Our target is an antibiotic biosynthesis monooxygenase from Actinomycetes, possibly just one domain of it. The site is a surface where helices meet strands, mixing nonpolar side chains with several acidic ones. Everything we conclude about binding comes from computed structures and computed outcomes, with nothing measured.

The target's sequence is: MTHAGLWTVLEHRVEGDDAQRALIDALAVVHERWLPRFPGYHSTQFLASPDGRRVLSIVRWTSEADLASFEASGDHQAVMADVEAALATVPGLLDANLSRFHPVRQVQALTDPTRP

We start from this 94-residue minibinder: SELDELFEEAKVEVDALMAAAEAGDPKGVEKYRARFIEKSKEFRERYEEYIRRVDPKKADENVSYLDKMIGYAENGDLRGARRMYDFFATYVFN

Modelled complex:
């Protein structure tokens, strides 16, 4: 049995909290503009490290095939051009690393164990 | 792989280029810019052969990013060249 979902985890290193904030804001605009319309897109979470030096962008896709369909779509080049343009607006951007993961297991908080 | 090695060779040169620029070393900047352009063109040629074989639908788009990267370096836009290298490494060739 293969795992269905596919998460992309993008880590950017930045010079400080101004760059961190600028990066999240710039990428959020691009994600909000494009990604929700693609089948299989679930969500993007932007995480800011407390030291101001890193940003994680976690994009959740319901399947690897849906991510592949996005990457093969006629809009993909336009999306990537918007990403490149957004990155160009961020002073203090150092480097990045993109990783892919299958979600395997999730433990959740109790919804309200005191109610029947 | 041969593509991974060529791309890493370009990384070595763009890292040195940015270090030379930060140090205010104009002779170093010219040397490493020329080397980066040379290595990037070598990678571009081999990458295009590869991508046209394995995923021809993406070839024009992906090669256009490398042309943009090389163009930044040729025009002396060092930050643009570094940014496009990182973009390609992150989003295209990972």

The binder faces the target with its helices 3 and 4. From helix 3, Lys58 and Lys68 form salt bridges with target Glu71 and Glu84. From helix 4, Phe87 and Tyr91 share a patch around target Met80 and Val83. Each variant makes one change to the binder and is compared with the parent, the best design so far.

## Lys68 to Arg

Changing Lys68 to Arg, in helix 3, is expected to hurt. Lysine both packs against target Glu84 and forms a salt bridge with it, whereas arginine keeps only the bridge. The charge is the same, so the difference may lie in how the side chain fits. We keep lysine.

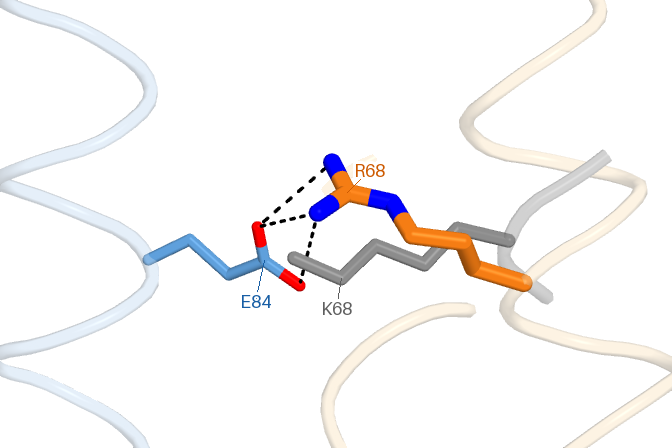
Binder Lys68 to Arg beside target Glu84, with the old side chain gray, the new one orange and target residues blue. Dashes in these pictures mark polar contacts in a single prediction; the text goes by what most predictions agree on, which may be fewer bonds.

## Asp86 to Val

Asp86 to Val, in helix 4, is expected to enhance affinity greatly. Aspartate only grazes target Leu94, while valine rests on target Asp95 and Ala96. Removing a negative charge near Asp95 probably suits this strand.

Helix 3 also rearranges its contacts. Lys58 packs against target Gln77, Glu61 hydrogen-bonds to it, and Tyr65 hydrogen-bonds to the backbone of target Ala81. In exchange, the binder gives up its salt bridge to target Glu71, its hydrogen bond to His76 and Phe87's contact with Met80. This variant becomes the parent.

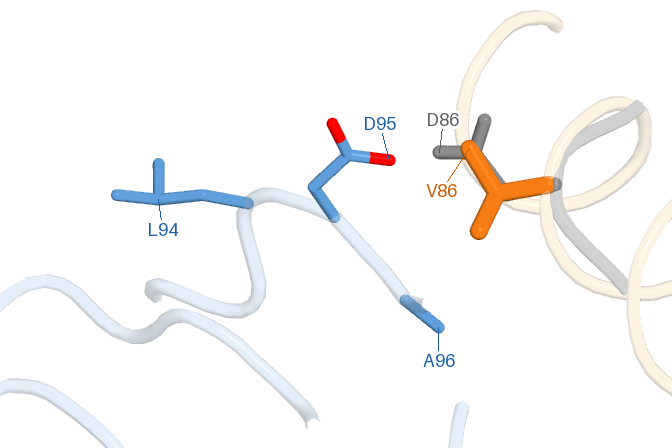
Binder Asp86 to Val, with target Leu94, Asp95 and Ala96.

## Tyr91 to Pro

With Tyr91 changed to Pro, we expect a large loss of affinity. The tyrosine ring covers target Leu10, Met80 and Val83; proline reaches only target Leu98. The binder shifts, forming new polar contacts elsewhere but losing helix 3's hold on target Gln77 and Ala81. Proline removes the ring and probably distorts helix 4 too, so tyrosine stays.

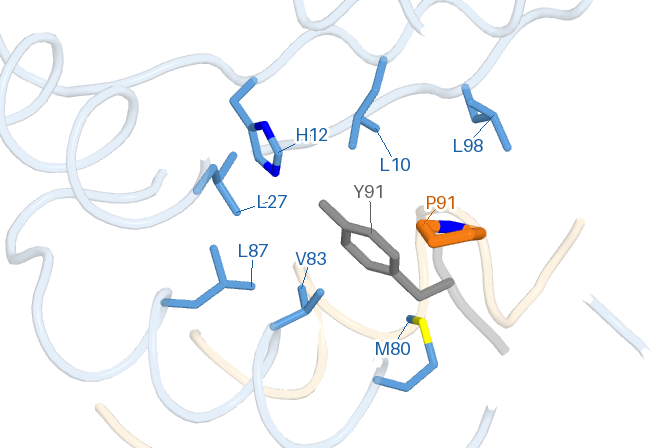
Binder Tyr91 to Pro, with target residues including Leu10, Met80, Val83 and Leu98.

## Met84 to Asp

Met84 to Asp is expected to hurt badly. The binder's methionine, in helix 4, lies against the target's Glu84. Aspartate replaces that packing with a negative charge close to another, which is likely to repel. The parent stands.

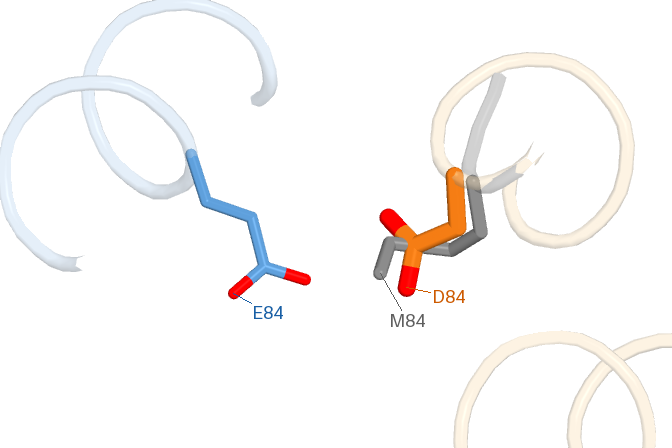
Binder Met84 to Asp, next to target Glu84.

## Arg83 to Glu

Next door, Arg83 to Glu is expected to reduce affinity sharply. Arginine forms a salt bridge with target Glu84 and leans on Ala88, whereas glutamate merely brushes Ala88. Phe87 regains target Met80, but helix 3 loses contacts with Gln77 and Ala81. Reversing the charge beside an acidic residue is the likely problem, and we keep arginine.

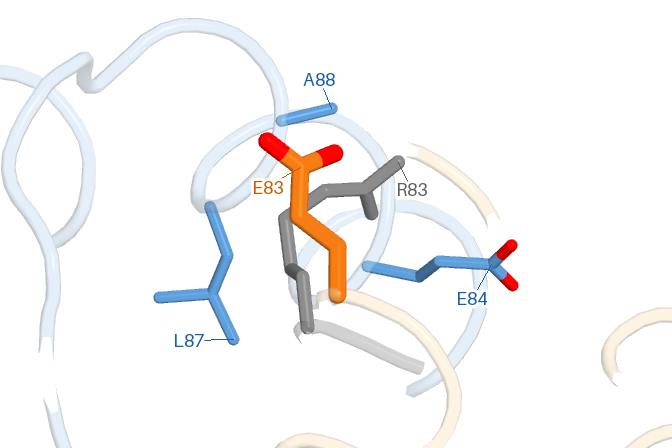
Binder Arg83 to Glu, with target Glu84, Leu87 and Ala88.

## Lys57 to Glu

Back in helix 3, we expect Lys57 to Glu to hurt. Lysine makes only glancing contact with target Ala72, and glutamate has no lasting partner. So small a difference in contacts explains little, but the change is dropped.

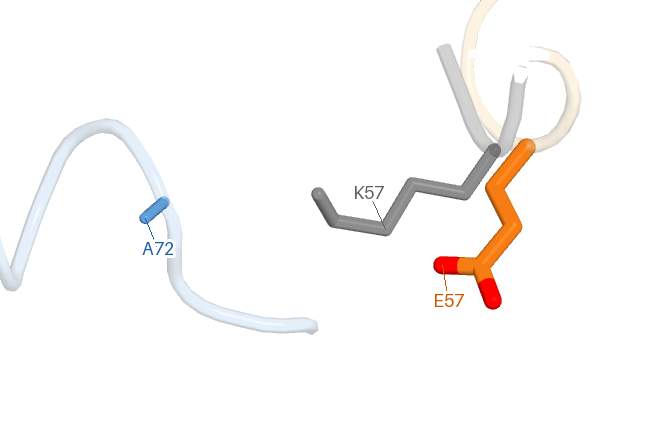
Binder Lys57 to Glu, near target Ala72.

## Lys57 to Leu

Lys57 to Leu is also expected to reduce affinity. The light touch on target Ala72 gives way to a backbone hydrogen bond with target Gln77, while Glu61 loses its own bond to that residue. Both replacements remove a positive charge, which may be useful near this acidic surface. Lysine remains.

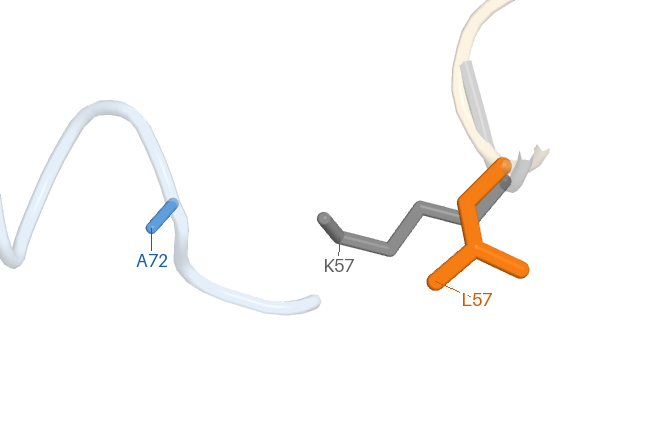
Binder Lys57 to Leu, near target Ala72.

## Tyr65 to Lys

Replacing Tyr65 with Lys is expected to hurt. This helix 3 tyrosine hydrogen-bonds to the backbone of target Ala81 and packs against Glu84. Lysine keeps the packing and adds a salt bridge to Glu84, and Phe87 reaches target Met80, but the hydrogen bonds to Ala81 and from Glu61 to Gln77 disappear. The new bridge apparently cannot compensate, so tyrosine stays.

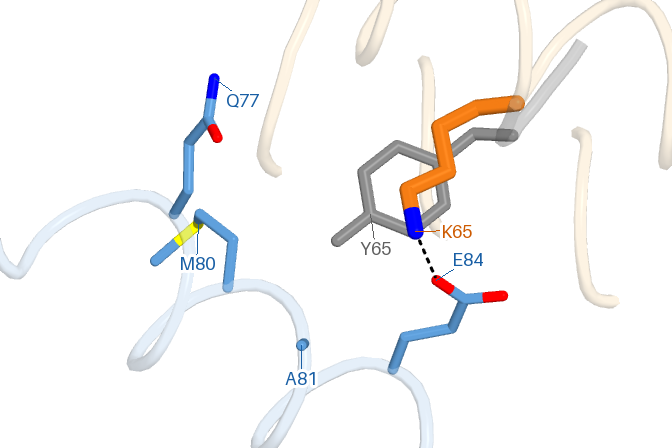
Binder Tyr65 to Lys, with target Gln77, Met80, Ala81 and Glu84.

## Lys58 to Leu

For Lys58 to Leu, the expectation is reduced affinity. Both side chains lie against target Gln77, but only lysine can hydrogen-bond to the backbone of target Glu71. Losing that bond, or the charge, seems to outweigh a new backbone bond from Lys57 to Gln77. We stay with the parent.

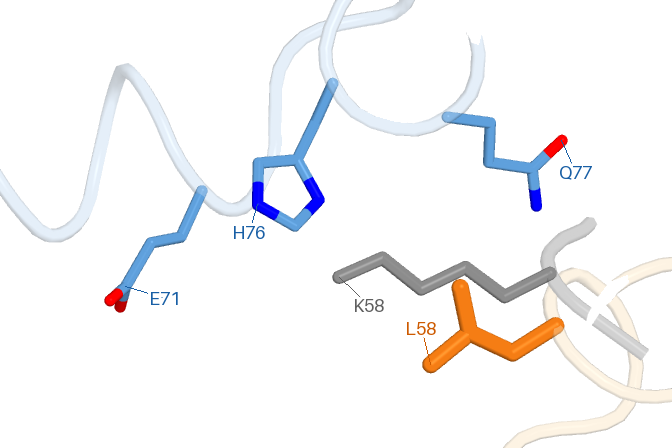
Binder Lys58 to Leu, with target Glu71, His76 and Gln77.

## Arg82 to His

In helix 4, Arg82 to His is expected to hurt. Histidine preserves arginine's hydrogen bond to the backbone of target Leu94 and even adds packing there, so the contacts don't account for the result. Perhaps arginine's charge matters near target Asp95. It stays in place.

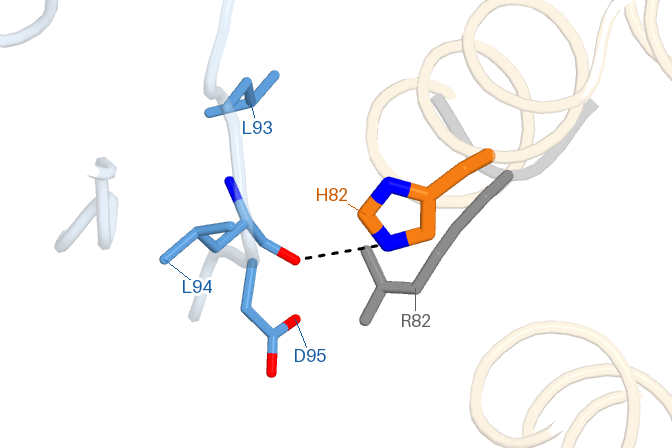
Binder Arg82 to His, with target Leu93, Leu94 and Asp95.

## Val86 to Ala

Trimming Val86 to Ala is expected to leave affinity about the same. Valine's packing on target Asp95 and Ala96 dwindles to a faint contact with Ala96, while binder Thr90 and Asn94 pick up target Asn97 and Leu98. This suggests that the earlier gain here owed much to removing aspartate. We carry on with valine.

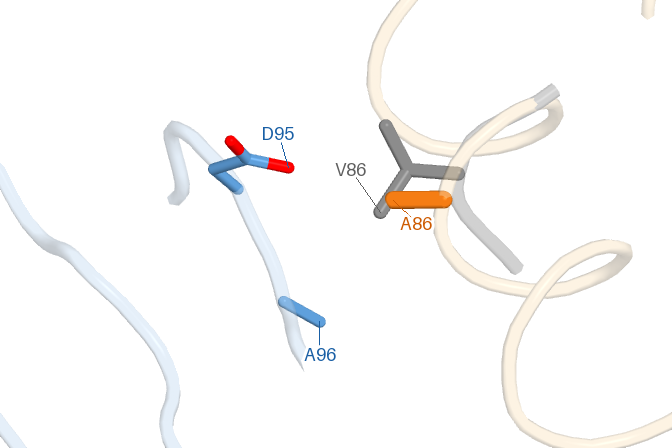
Binder Val86 to Ala, with target Asp95 and Ala96.

## Phe87 to His

We expect Phe87 to His to hurt a great deal. Phenylalanine presses against target Val83 and Glu84; histidine only skims these and nearby Met80 and Leu87. New hydrogen bonds form to target His76 and Glu84, but helix 3 loses contacts with Gln77 and Ala81. A smaller, polar ring probably suits this largely greasy patch poorly, and phenylalanine is retained.

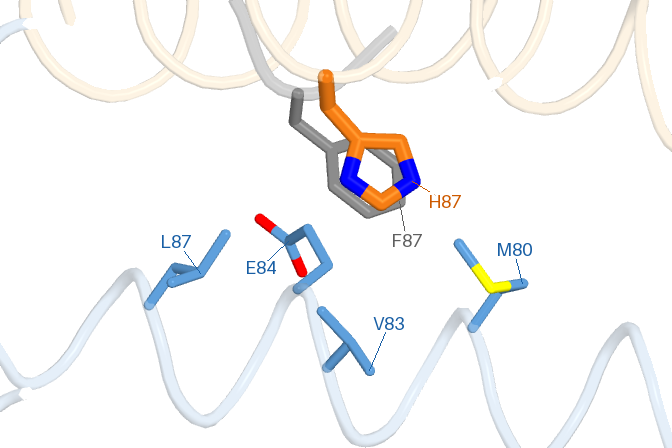
Binder Phe87 to His, with target Met80, Val83, Glu84 and Leu87.

## Arg82 to Asp

Arg82 to Asp is expected to reduce affinity severely. Aspartate loses the hydrogen bond to target Leu94's backbone and finds no stable partner. Contacts with target His76 and Met80 appear, while helix 3's links to Gln77 and Ala81 go. Positive arginine, largely neutral histidine and negative aspartate rank in that order, consistent with an influence from target Asp95. We keep arginine.

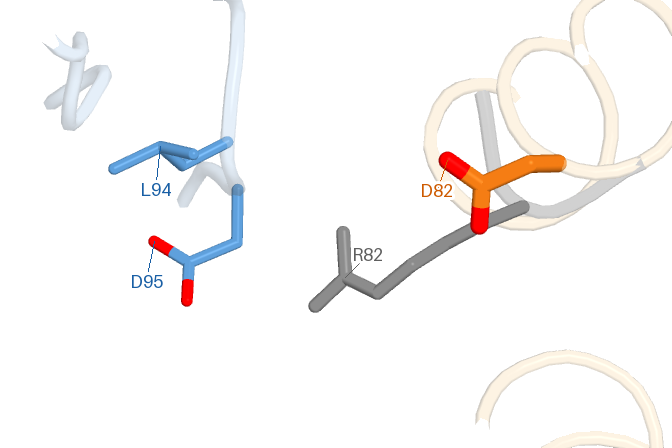
Binder Arg82 to Asp, with target Leu94 and Asp95.

## Met84 to Lys

Changing Met84 to Lys is expected to hurt substantially. Lysine keeps the packing against target Glu84 and adds a salt bridge, and Phe87 reaches target Met80, yet helix 3 again loses contacts with Gln77 and Ala81. Since either charge fares poorly, this position probably needs a nonpolar side chain, perhaps to support the binder's own fold. Methionine stays.

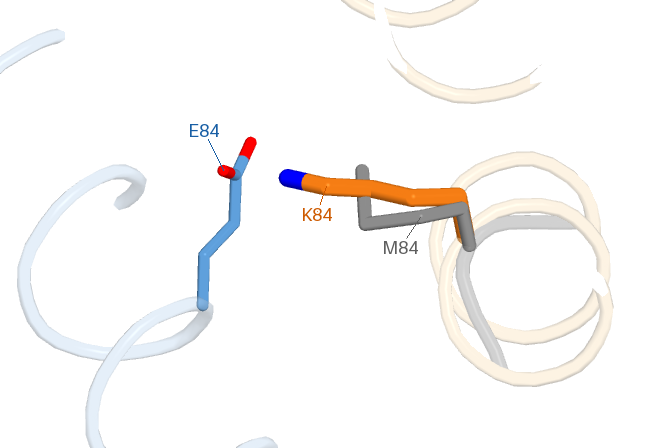
Binder Met84 to Lys, next to target Glu84.

## Glu61 to Lys

Glu61 to Lys, in helix 3, is expected to make little difference. Lysine still packs against target Gln77 but lacks glutamate's hydrogen bond. Meanwhile Lys58 gains a backbone bond to Gln77, and Phe87 meets target Met80. Charge seems unimportant here, and the parent is unchanged.

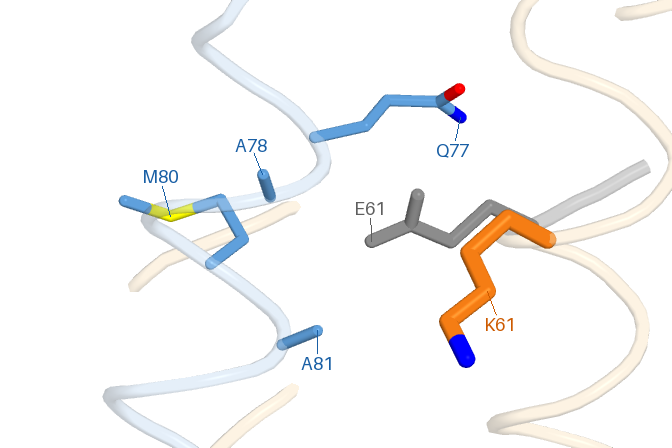
Binder Glu61 to Lys, with target Gln77, Ala78, Met80 and Ala81.

## Glu61 to Thr

With Glu61 to Thr, affinity is again expected to hold steady. Threonine keeps the packing on target Gln77 and loses the hydrogen bond, this time with nothing gained elsewhere. That bond therefore looks dispensable, although with no advantage to threonine we keep glutamate.

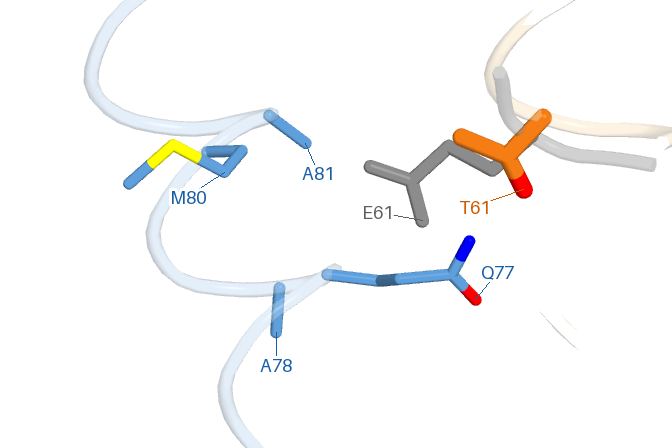
Binder Glu61 to Thr, with target Gln77, Ala78, Met80 and Ala81.

## Val92 to Ile

Near the end of helix 4, Val92 to Ile is expected to help. Valine makes no consistent contact with the target, but isoleucine, one carbon larger, reaches target Met80. Extending the nonpolar interface is the likely benefit, even though Glu61 loses its hydrogen bond to target Gln77. This variant is our new parent.

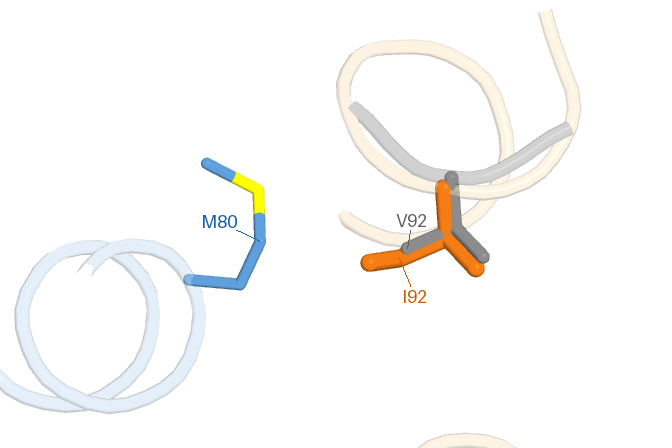
Binder Val92 to Ile, beside target Met80.

## Arg79 to Gln

We expect no real effect on affinity from Arg79 to Gln, in helix 4. Arginine's salt bridge to Glu15, in a target loop, is lost, and glutamine finds no regular partner. Glu61 recovers its hydrogen bond to target Gln77. The bridge appears to contribute little, but the parent keeps it.

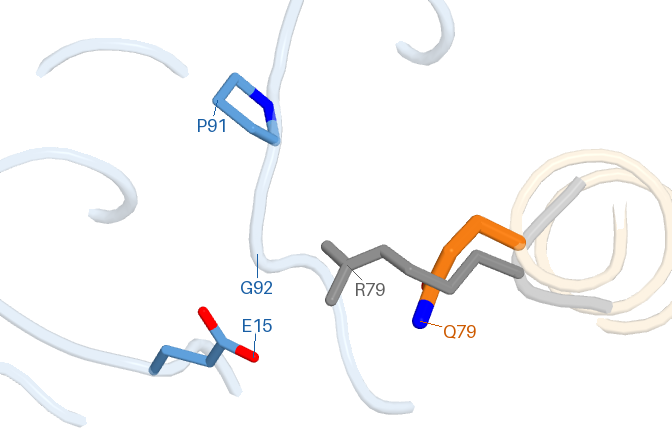
Binder Arg79 to Gln, with target Glu15, Pro91 and Gly92.

## Val86 to Phe

Val86 to Phe is expected to enhance affinity. Like valine, phenylalanine lies on target Asp95 and Ala96, and now Phe87 also packs against target Met80, and Thr90 against target Asn97 and Leu98. Alanine and valine are about equal here, so size alone is no simple guide, but the broad ring may seat helix 4 better along the strand. We adopt this change.

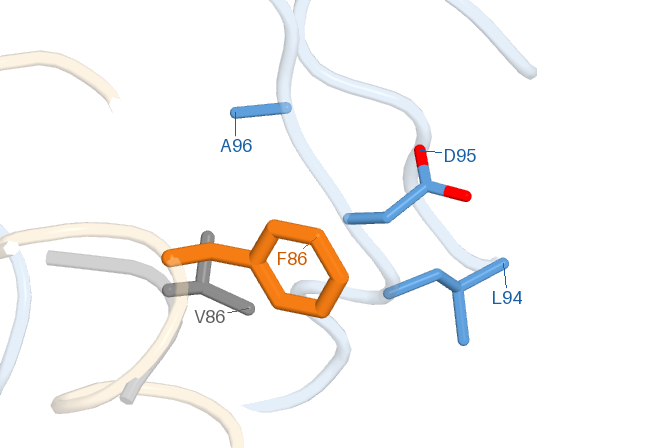
Binder Val86 to Phe, with target Leu94, Asp95 and Ala96.

## What this target wants

The best design overall differs from the start by Asp86 to Phe, reached through valine, and Val92 to Ile. It is expected to bind much more strongly, and its interface is predicted with confidence.

Its sequence is: SELDELFEEAKVEVDALMAAAEAGDPKGVEKYRARFIEKSKEFRERYEEYIRRVDPKKADENVSYLDKMIGYAENGDLRGARRMYFFFATYIFN

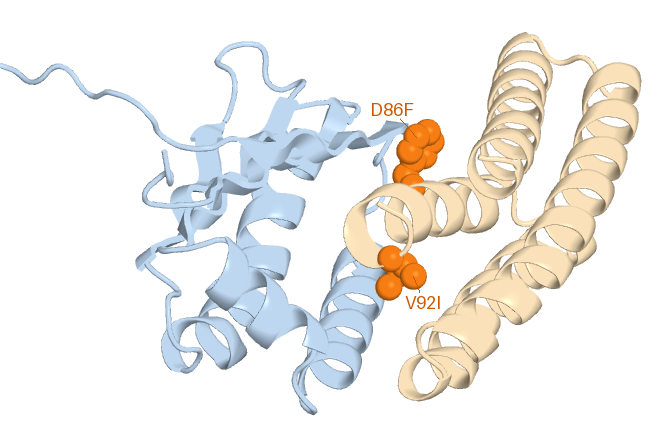
The final complex, with the target pale blue, the binder pale orange and the side chains that differ from the start as orange spheres.

The predictions favor a largely nonpolar face on helix 4. Binder Phe87 and Tyr91 supply large rings for the patch formed by target Leu10, Met80, Val83 and Leu87, and Ile92 extends the cover over Met80. Binder position 86 prefers an uncharged side chain over target Asp95 and Ala96, with phenylalanine the best tried, and position 84 favors methionine over either charge.

Around that face, the predictions favor arginines at binder positions 82 and 83, lysines at 57, 58 and 68, and tyrosine at 65. Several of these hydrogen-bond to the target's backbone or sit near its acidic residues. Binder positions 61 and 79 tolerate the changes tried.

The predictions argue against acidic side chains near target Glu84 and Asp95, a polar ring at binder position 87 and proline at 91. They also warn against trading a well-fitted side chain for a salt bridge: lysine at binder position 65 or 84 makes one, and is still expected to reduce affinity.